# Fitting a nanobody to a fish immunoglobulin domain

Our target is an immunoglobulin subtype domain-containing protein from Cyprininae: MVSIDSTILIMMKDELSVCFSSDEISVKVGEELKLDVLLTNTKKVVHQNKISKEWTVVWKRRGGVRSDRLIVRDGNLTINEFKARDAGTYRVLDFDDEILITMTVTGERSSVDV

We start from this 125-residue nanobody: QVQLQESGGGLVQPGGSLRLSCAASGFTISSYTMGWFRQAPGKEREFVAASNSFRGSTNYADSVKGRFTISTDNAKNTVYLQMNSLNSGDTAVYYCAAAHRYLAYEDDEKYYAYWGQGTQVTVSS

Structure prediction before any mutation:
């Protein structure tokens, strides 16, 4: 399993003030990914494909799911069977289209992958 | 290198209390969901408690609610489990573990990336 990393601002050593983690998530291909990222003020979630760099809306509040890859289950954004095409950057946006969360999801394969 | 080191286990009488500690190195606990799991002899490892840094919330297994309290000290990069009113069903090896703060699997050990070696808690009269 690939480790989840944190991002820390080097010039500031106070973790409480400026500590930011790297929001990189690794998930095994074929496994379920369930994310607790839908806040009360979340309007939509967008995904950028790693190869095409195209942004698409994959979930909207009150607009239904815009992707065949994602559902909301028990209040969590869920991919039932993670595939390589699900990898990439996800952004959770509020009703003013401001970014609430940015995370990068990578697909984990066998130990021979690099 | 990422490490989680539990301490504070031991032998205790029924009704007694123990406080477990889990010191983390190689990562910052405030950026993760920190959890406690336990495994009794001959049983599957089970969820005990979790502290979710993203939600600022805690979750407990039903069997320990009201008796156990998870807490964190970010300055010491340490997670605690205060165990009160212990009974024989609490006898187990207790493990500290860490998961990404956005994952919705607080009670599923499969999604915890980092694990400690465990500390034995034995409740006997």

The site mixes acidic target residues, including D23, E31, E32 and D36, with hydrophobic ones such as I25, V37, L39, I101 and M103. The nanobody's CDR3 loop lies along it, pairing backbone to backbone with target K34 and D36, while CDR2 reaches target D36, L39 and I101.

All the structures and binding effects we see here are computed, and none is measured. Numbering is sequential along each chain, with no antibody scheme. Each mutant is built on, and compared with, the best design so far, which we call the incumbent.

## 1. S31W/Y102V

We begin with S31W/Y102V, which scores below the starting design. In CDR1, S31 only grazes target C19. In CDR3, Y102 hydrogen-bonds to target D23 and rests against V37, I101 and M103. The mutant cannot be placed reliably. Losing the tyrosine seems the likelier cause, but the mutations are not separated.

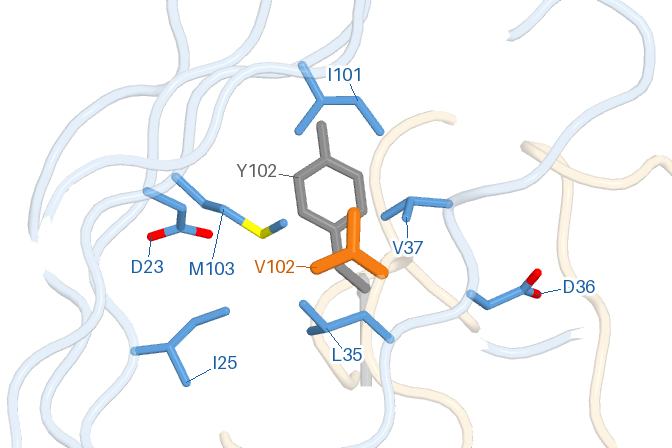
Y102V near target D23, V37, I101 and M103, with the old side chain gray, the new one orange and target residues blue. Dashes in these pictures mark polar contacts in a single prediction; some don't hold up in repeat predictions, and the text doesn't count them.

## 2. F54R

F54R, in CDR2, is expected to reduce affinity. The phenylalanine lies against target L39 and I101, and with arginine no convincing complex emerges. A charged group is plausibly a poor partner for that hydrophobic patch.

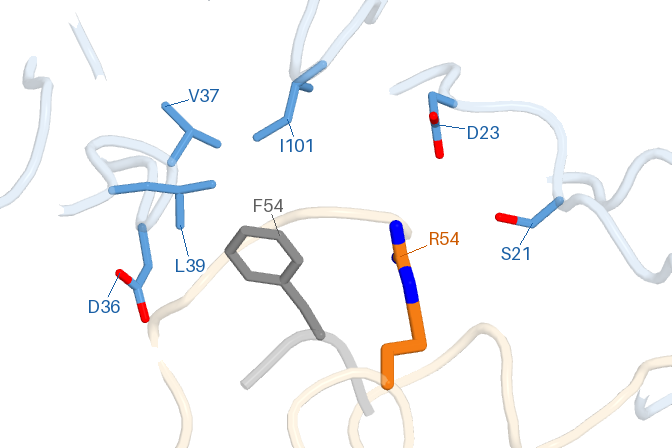
F54R laid onto the earlier design's pose, near target D36, L39 and I101.

## 3. Y102F

With Y102F, predicted binding is reduced. We keep the ring and remove only the hydroxyl, yet the binding mode becomes uncertain. This suggests that the hydrogen bond to target D23 helps anchor the starting design.

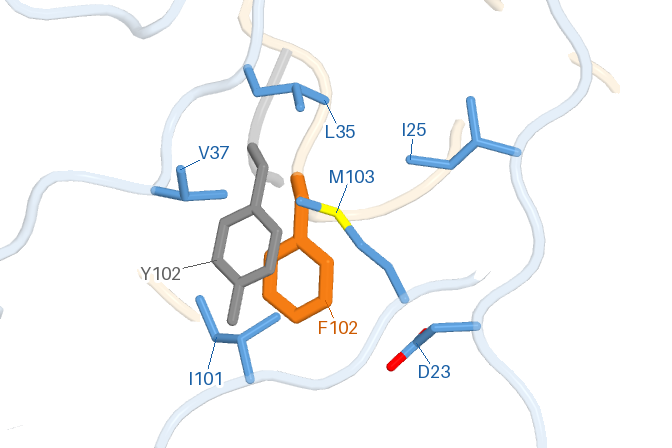
Y102F among target D23, V37, I101 and M103.

## 4. F54R/Y102F

The combination F54R/Y102F underperforms in silico. It gives up both the ring against target L39 and I101 and the hydroxyl facing D23, and it finds no dependable orientation. The starting design remains the incumbent.

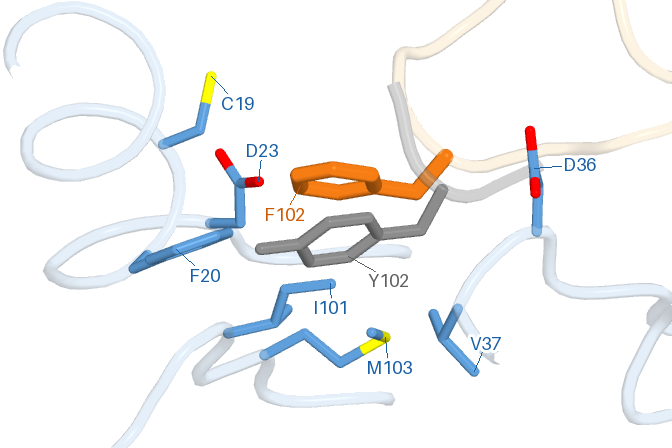
Y102F in the double mutant, with target D23, D36, V37 and I101.

## 5. N52R/Y105H

N52R/Y105H scores far above the incumbent. In CDR2, N52 has no stable partner, whereas R52 lies against target D36 and forms a salt bridge with it. In CDR3, H105 loses the tyrosine's hydrogen bond to target E32, but keeps the one to the K34 backbone and fits against E32, L33 and K34.

The nanobody also shifts. Its L103 meets target I25, its F54 leaves target L39 and I101, and its R55 no longer presses against target D36. Charge pairing and a smaller ring may both contribute, and we carry both mutations forward.

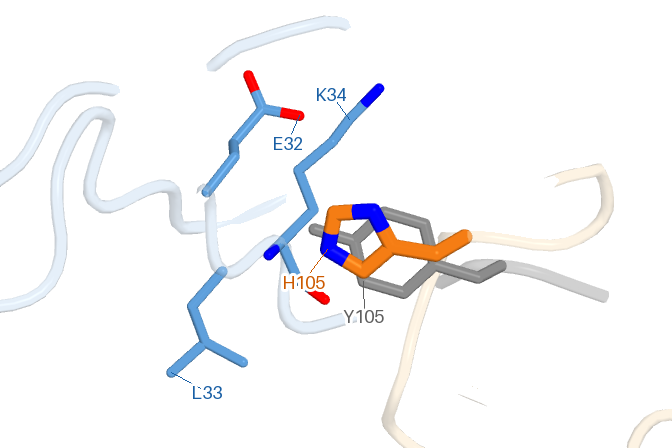
Y105H beside target E32, L33 and K34.

## 6. L103F/Y111K

L103F/Y111K is strongly disfavored by the calculation. In the incumbent's CDR3, L103 touches target I25, while Y111 rests on target E32 and hydrogen-bonds to its backbone. The mutant has no trustworthy placement. Phenylalanine may be too bulky, or lysine may be a poor substitute for a flat ring.

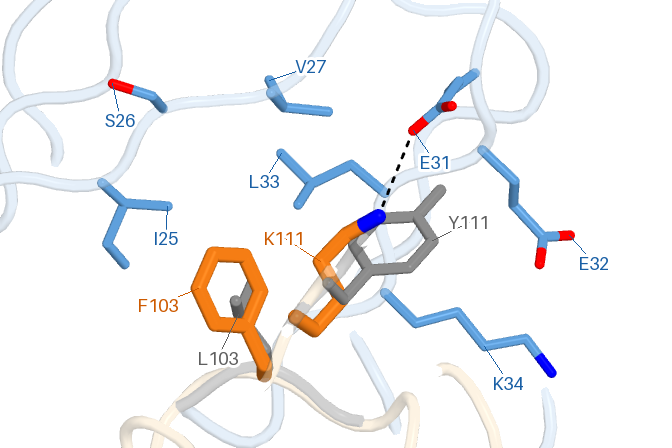
L103F and Y111K with target I25, E31 and E32.

## 7. H100N

H100N is expected to enhance affinity. Histidine at this CDR3 position sits against target D23 and I25. Asparagine keeps that packing and adds a hydrogen bond to D23, while the neighboring binder R101 recovers its salt bridge to the same aspartate. A compact amide apparently suits this spot, and N100 joins the incumbent.

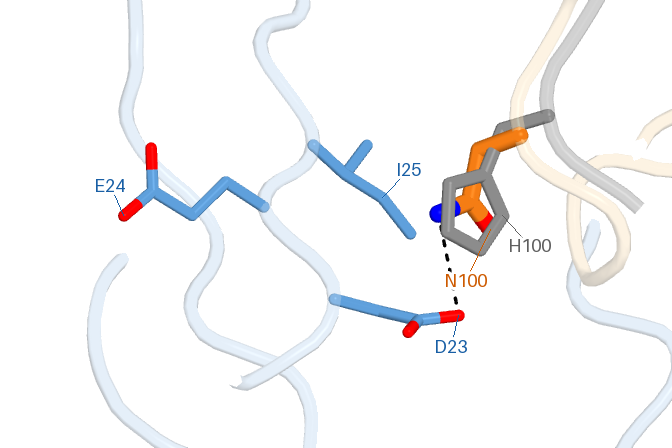
H100N beside target D23, E24 and I25.

## 8. Y111R

Predicted binding is sharply reduced by Y111R. Arginine keeps the hydrogen bond to the target E32 backbone and even adds a salt bridge to target E31, but the packing against E32 disappears. We can infer that the ring is worth more here than the added charge.

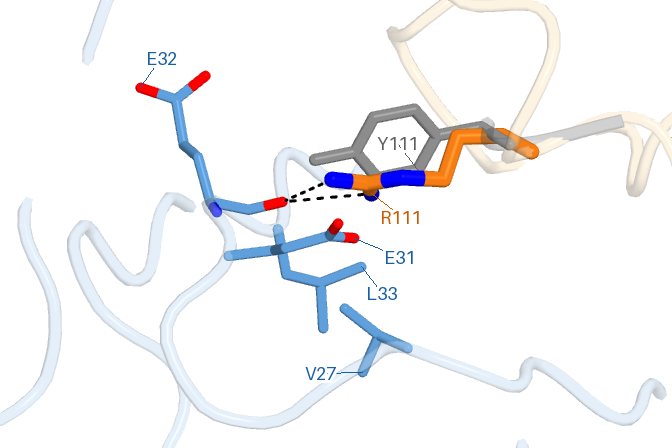
Y111R near target E31 and E32.

## 9. N100M/A104D

N100M/A104D scores far below the incumbent, and its position on the target is unresolved. Methionine cannot reproduce the amide's hydrogen bond to target D23. Binder A104 pairs with the target K34 backbone, so aspartate there would put negative charge close to target D36. Either mutation could be responsible.

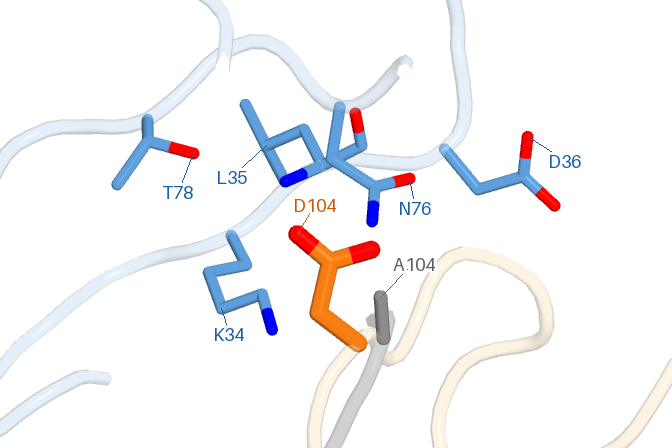
A104D laid onto the earlier design's pose, near target K34, D36 and N76.

## 10. L103Y/K110R

L103Y/K110R underperforms by a wide margin in silico. Y103 keeps target I25, reaches L33 and hydrogen-bonds to the S26 backbone. R110, also in CDR3, retains the salt bridge to target E31 but loses the lysine's packing.

Now look at the neighbors. Binder A104 gains target N76, but binder N100, R101 and Y102 lose their contacts with target I25, D23 and M103, respectively. The local gains may come at the cost of unseating the loop.

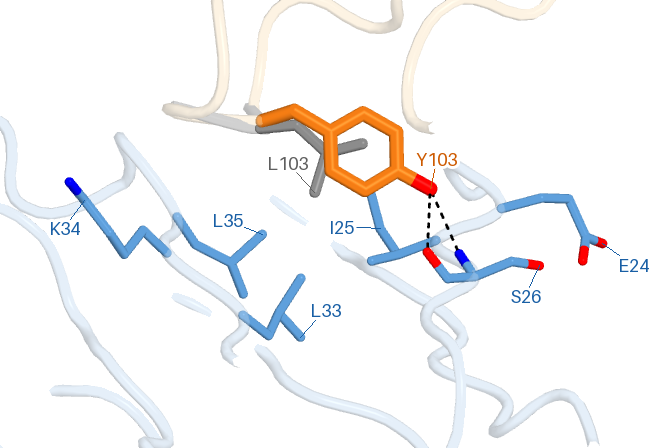
L103Y with target I25, S26 and L33.

## 11. H105K

H105K is expected to reduce affinity greatly. Histidine lies against target E32 and K34 and hydrogen-bonds to the K34 backbone, whereas lysine yields no reliable complex. A flexible cation may lack the needed shape, and target K34 could repel it.

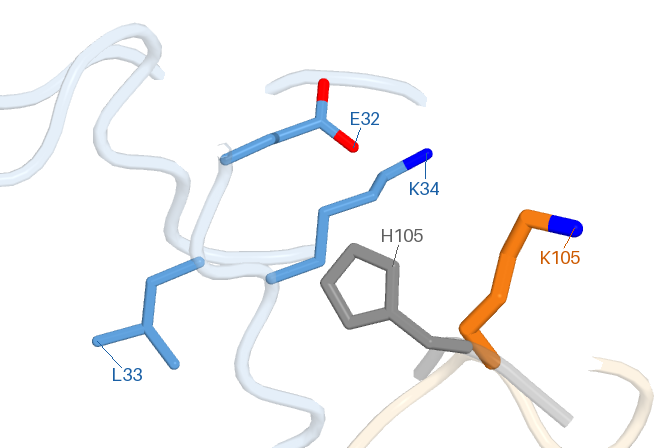
H105K beside target E32, L33 and K34.

## 12. S31R

With S31R, predicted binding is improved. The CDR1 serine has no lasting contact, and arginine only brushes target S21, S22 and D23. Elsewhere, binder F54 settles against target D36, and binder K110 loses its salt bridge to target E31. These contacts do not clearly explain the gain, though attraction to the acidic surface may help. We keep R31.

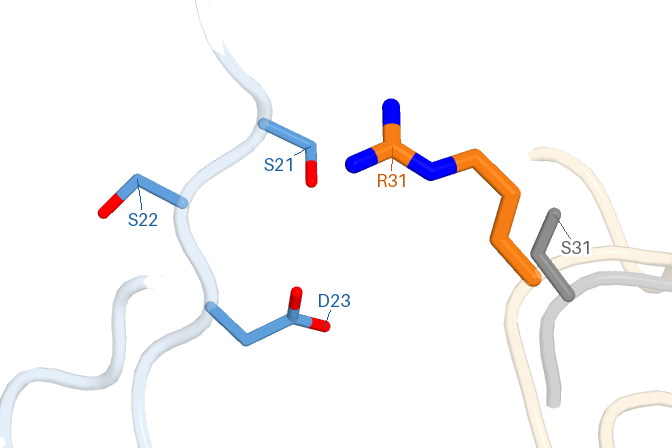
S31R near target S21, S22 and D23.

## 13. F54R

On this new incumbent, F54R is disfavored by the calculation. It trades packing against target D36 and L39 for a salt bridge to D36 and a hydrogen bond to its backbone, and binder K110 regains its bridge to target E31. Binder R52 and R55 already pair with target D36, so another arginine may add too little to replace the ring.

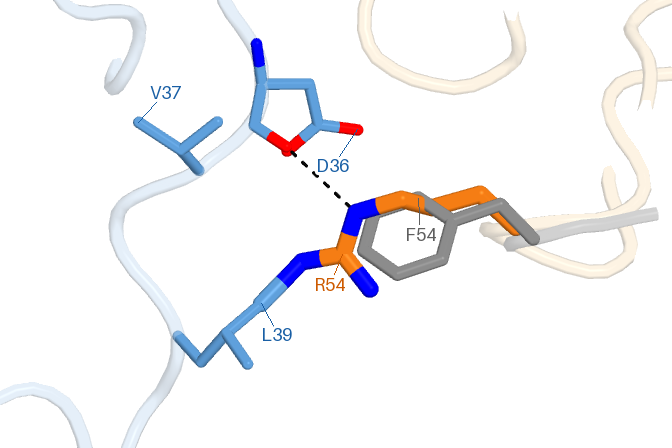
F54R with target D36, V37 and L39.

## 14. N100R

N100R scores far below the incumbent. Arginine forms a salt bridge with target D23, giving up the asparagine's hydrogen bond and its contact with target I25. Binder R101 loses its own bridge to D23, and binder F54 lifts off target D36 and L39. Despite gains at binder Y102, H105 and K110, the adjacent arginines appear to compete for the same aspartate.

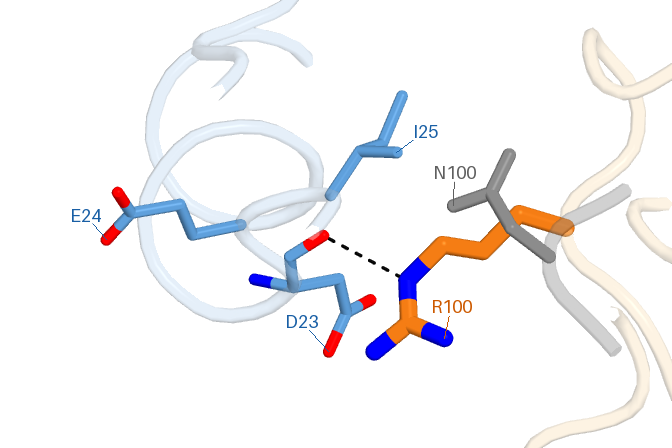
N100R beside target D23, E24 and I25.

## 15. F54R/E106V

Predicted binding is reduced for F54R/E106V. R54 engages target D36 through packing, a salt bridge and a hydrogen bond to its backbone, but loses L39. CDR3 position 106 makes no stable contact before or after, and the outcome resembles that of F54R alone.

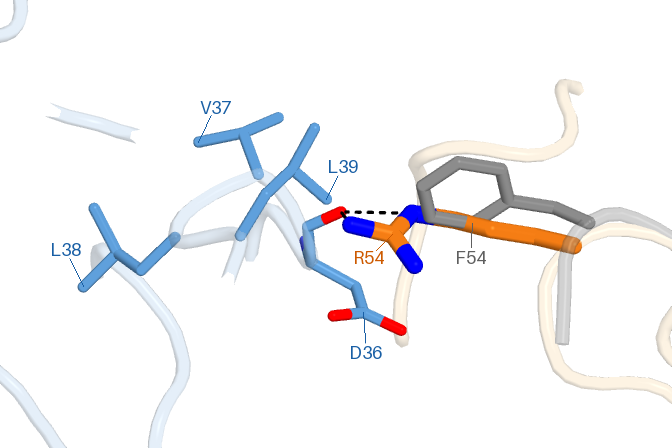
F54R in the double mutant, near target D36 and L39.

## 16. F54R/A113I

F54R/A113I underperforms in silico. Neither side chain at CDR3 position 113 holds on to the target. This time R54 bonds with target D36 while still touching L39, and binder H105 adds contacts with target E32 and L33. So losing L39 cannot be the whole story for F54R, and the contacts leave this result unexplained.

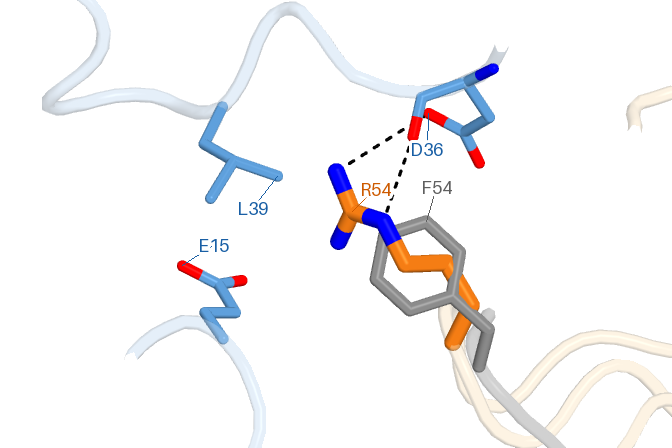
F54R with target E15, D36 and L39.

## 17. A104I

The calculation strongly disfavors A104I. Isoleucine preserves the backbone pairing and packing with target K34 and also reaches D36, but binder N100 loses its hydrogen bond to target D23. A branched side chain so near the paired backbones probably nudges the loop out of position.

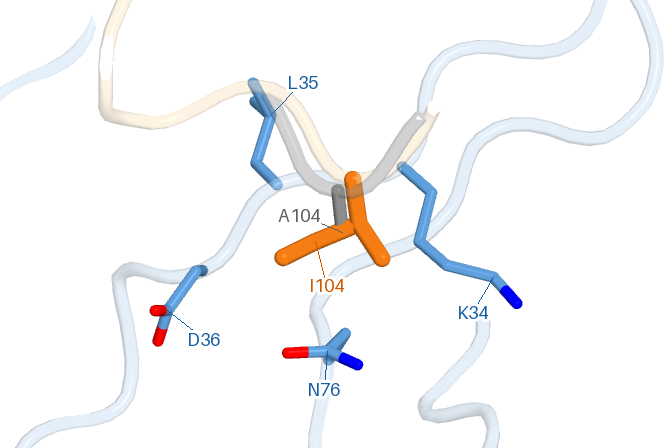
A104I among target K34, L35, D36 and N76.

## 18. H105Y

The reversion H105Y is expected to reduce affinity substantially. Tyrosine keeps its hold on target K34, touches L33 and restores the hydrogen bond to E32. However, it does not pack against E32 as histidine does, and binder K110 and Y111 lose their packing on target E31 and E32. The larger ring may displace its neighbors. This isolates a benefit of H105, at least in the present background.

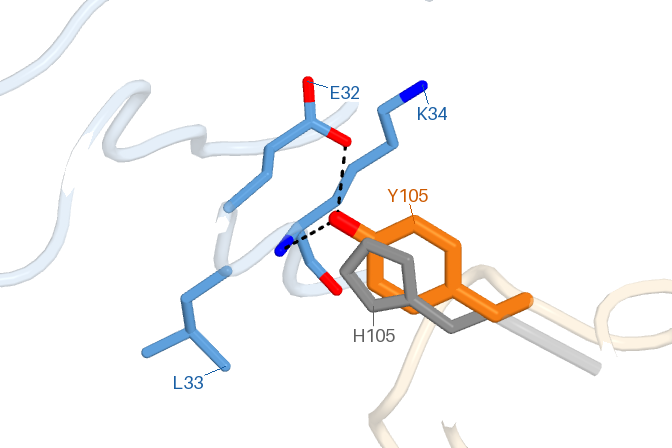
H105Y beside target E32, L33 and K34.

## 19. R31F/Y102V

R31F/Y102V scores far below the incumbent. F31 finds target M11 and C19. V102 keeps the backbone bond to target D36 and touches V37 and I101, but falls short of D23 and M103. Binder H105 and K110 gain contacts, while F54, N100 and R101 lose some. The shorter side chain at 102 plausibly loosens CDR3, though removing R31 may also cost something.

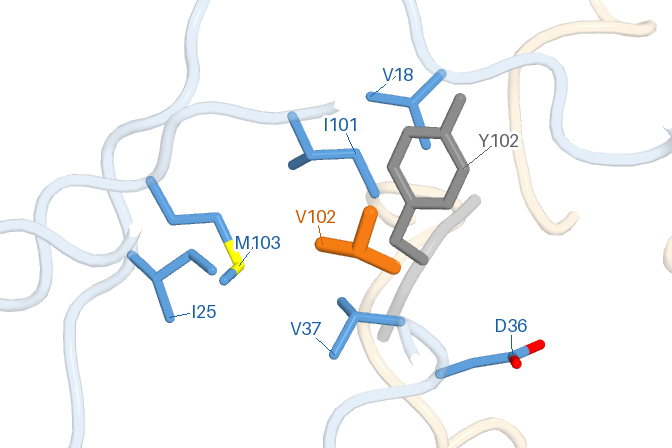
Y102V with the old binder laid onto the new pose, near target D36, V37, I101 and M103.

## What the predictions favor

The best design overall carries S31R/N52R/H100N/Y105H and scores far above the start, with a confidently predicted interface.

Its sequence is: QVQLQESGGGLVQPGGSLRLSCAASGFTISRYTMGWFRQAPGKEREFVAASRSFRGSTNYADSVKGRFTISTDNAKNTVYLQMNSLNSGDTAVYYCAAANRYLAHEDDEKYYAYWGQGTQVTVSS

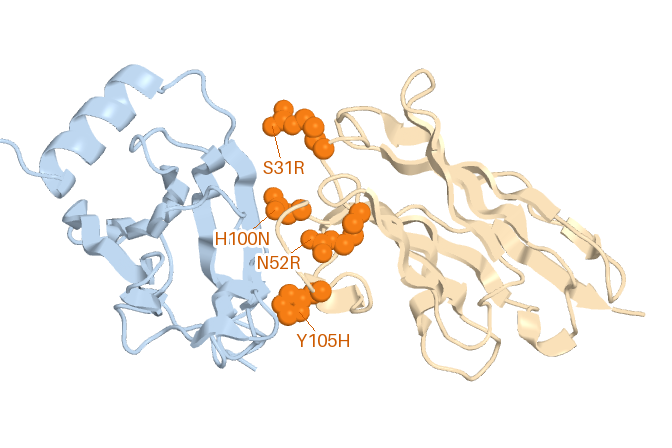
The final complex, with the target pale blue, the binder pale orange and side chains that differ from the start as orange spheres.

So what does this target want? The predictions favor a CDR3 whose Y102 and A104 pair with the backbone of target D36 and K34. They prefer tyrosine at binder position 102 to span the hydrophobic patch, leucine at 103 against target I25, and a small alanine at 104. Binder H105 and Y111 supply rings that rest on target E32 and hydrogen-bond to the target backbone, with binder K110 alongside target E31.

Around that core, the calculation favors matching the acids: binder R52 and R55 at target D36, and binder N100 and R101 at target D23, with R31 nearby.

It disfavors trading the rings at binder positions 54, 105 and 111 for positive charges, even beside an acid, and adding bulk at 100 or 104. Several mutants gain a salt bridge or hydrogen bond and still score lower, so we should judge each new contact by what the rest of the interface gives up for it.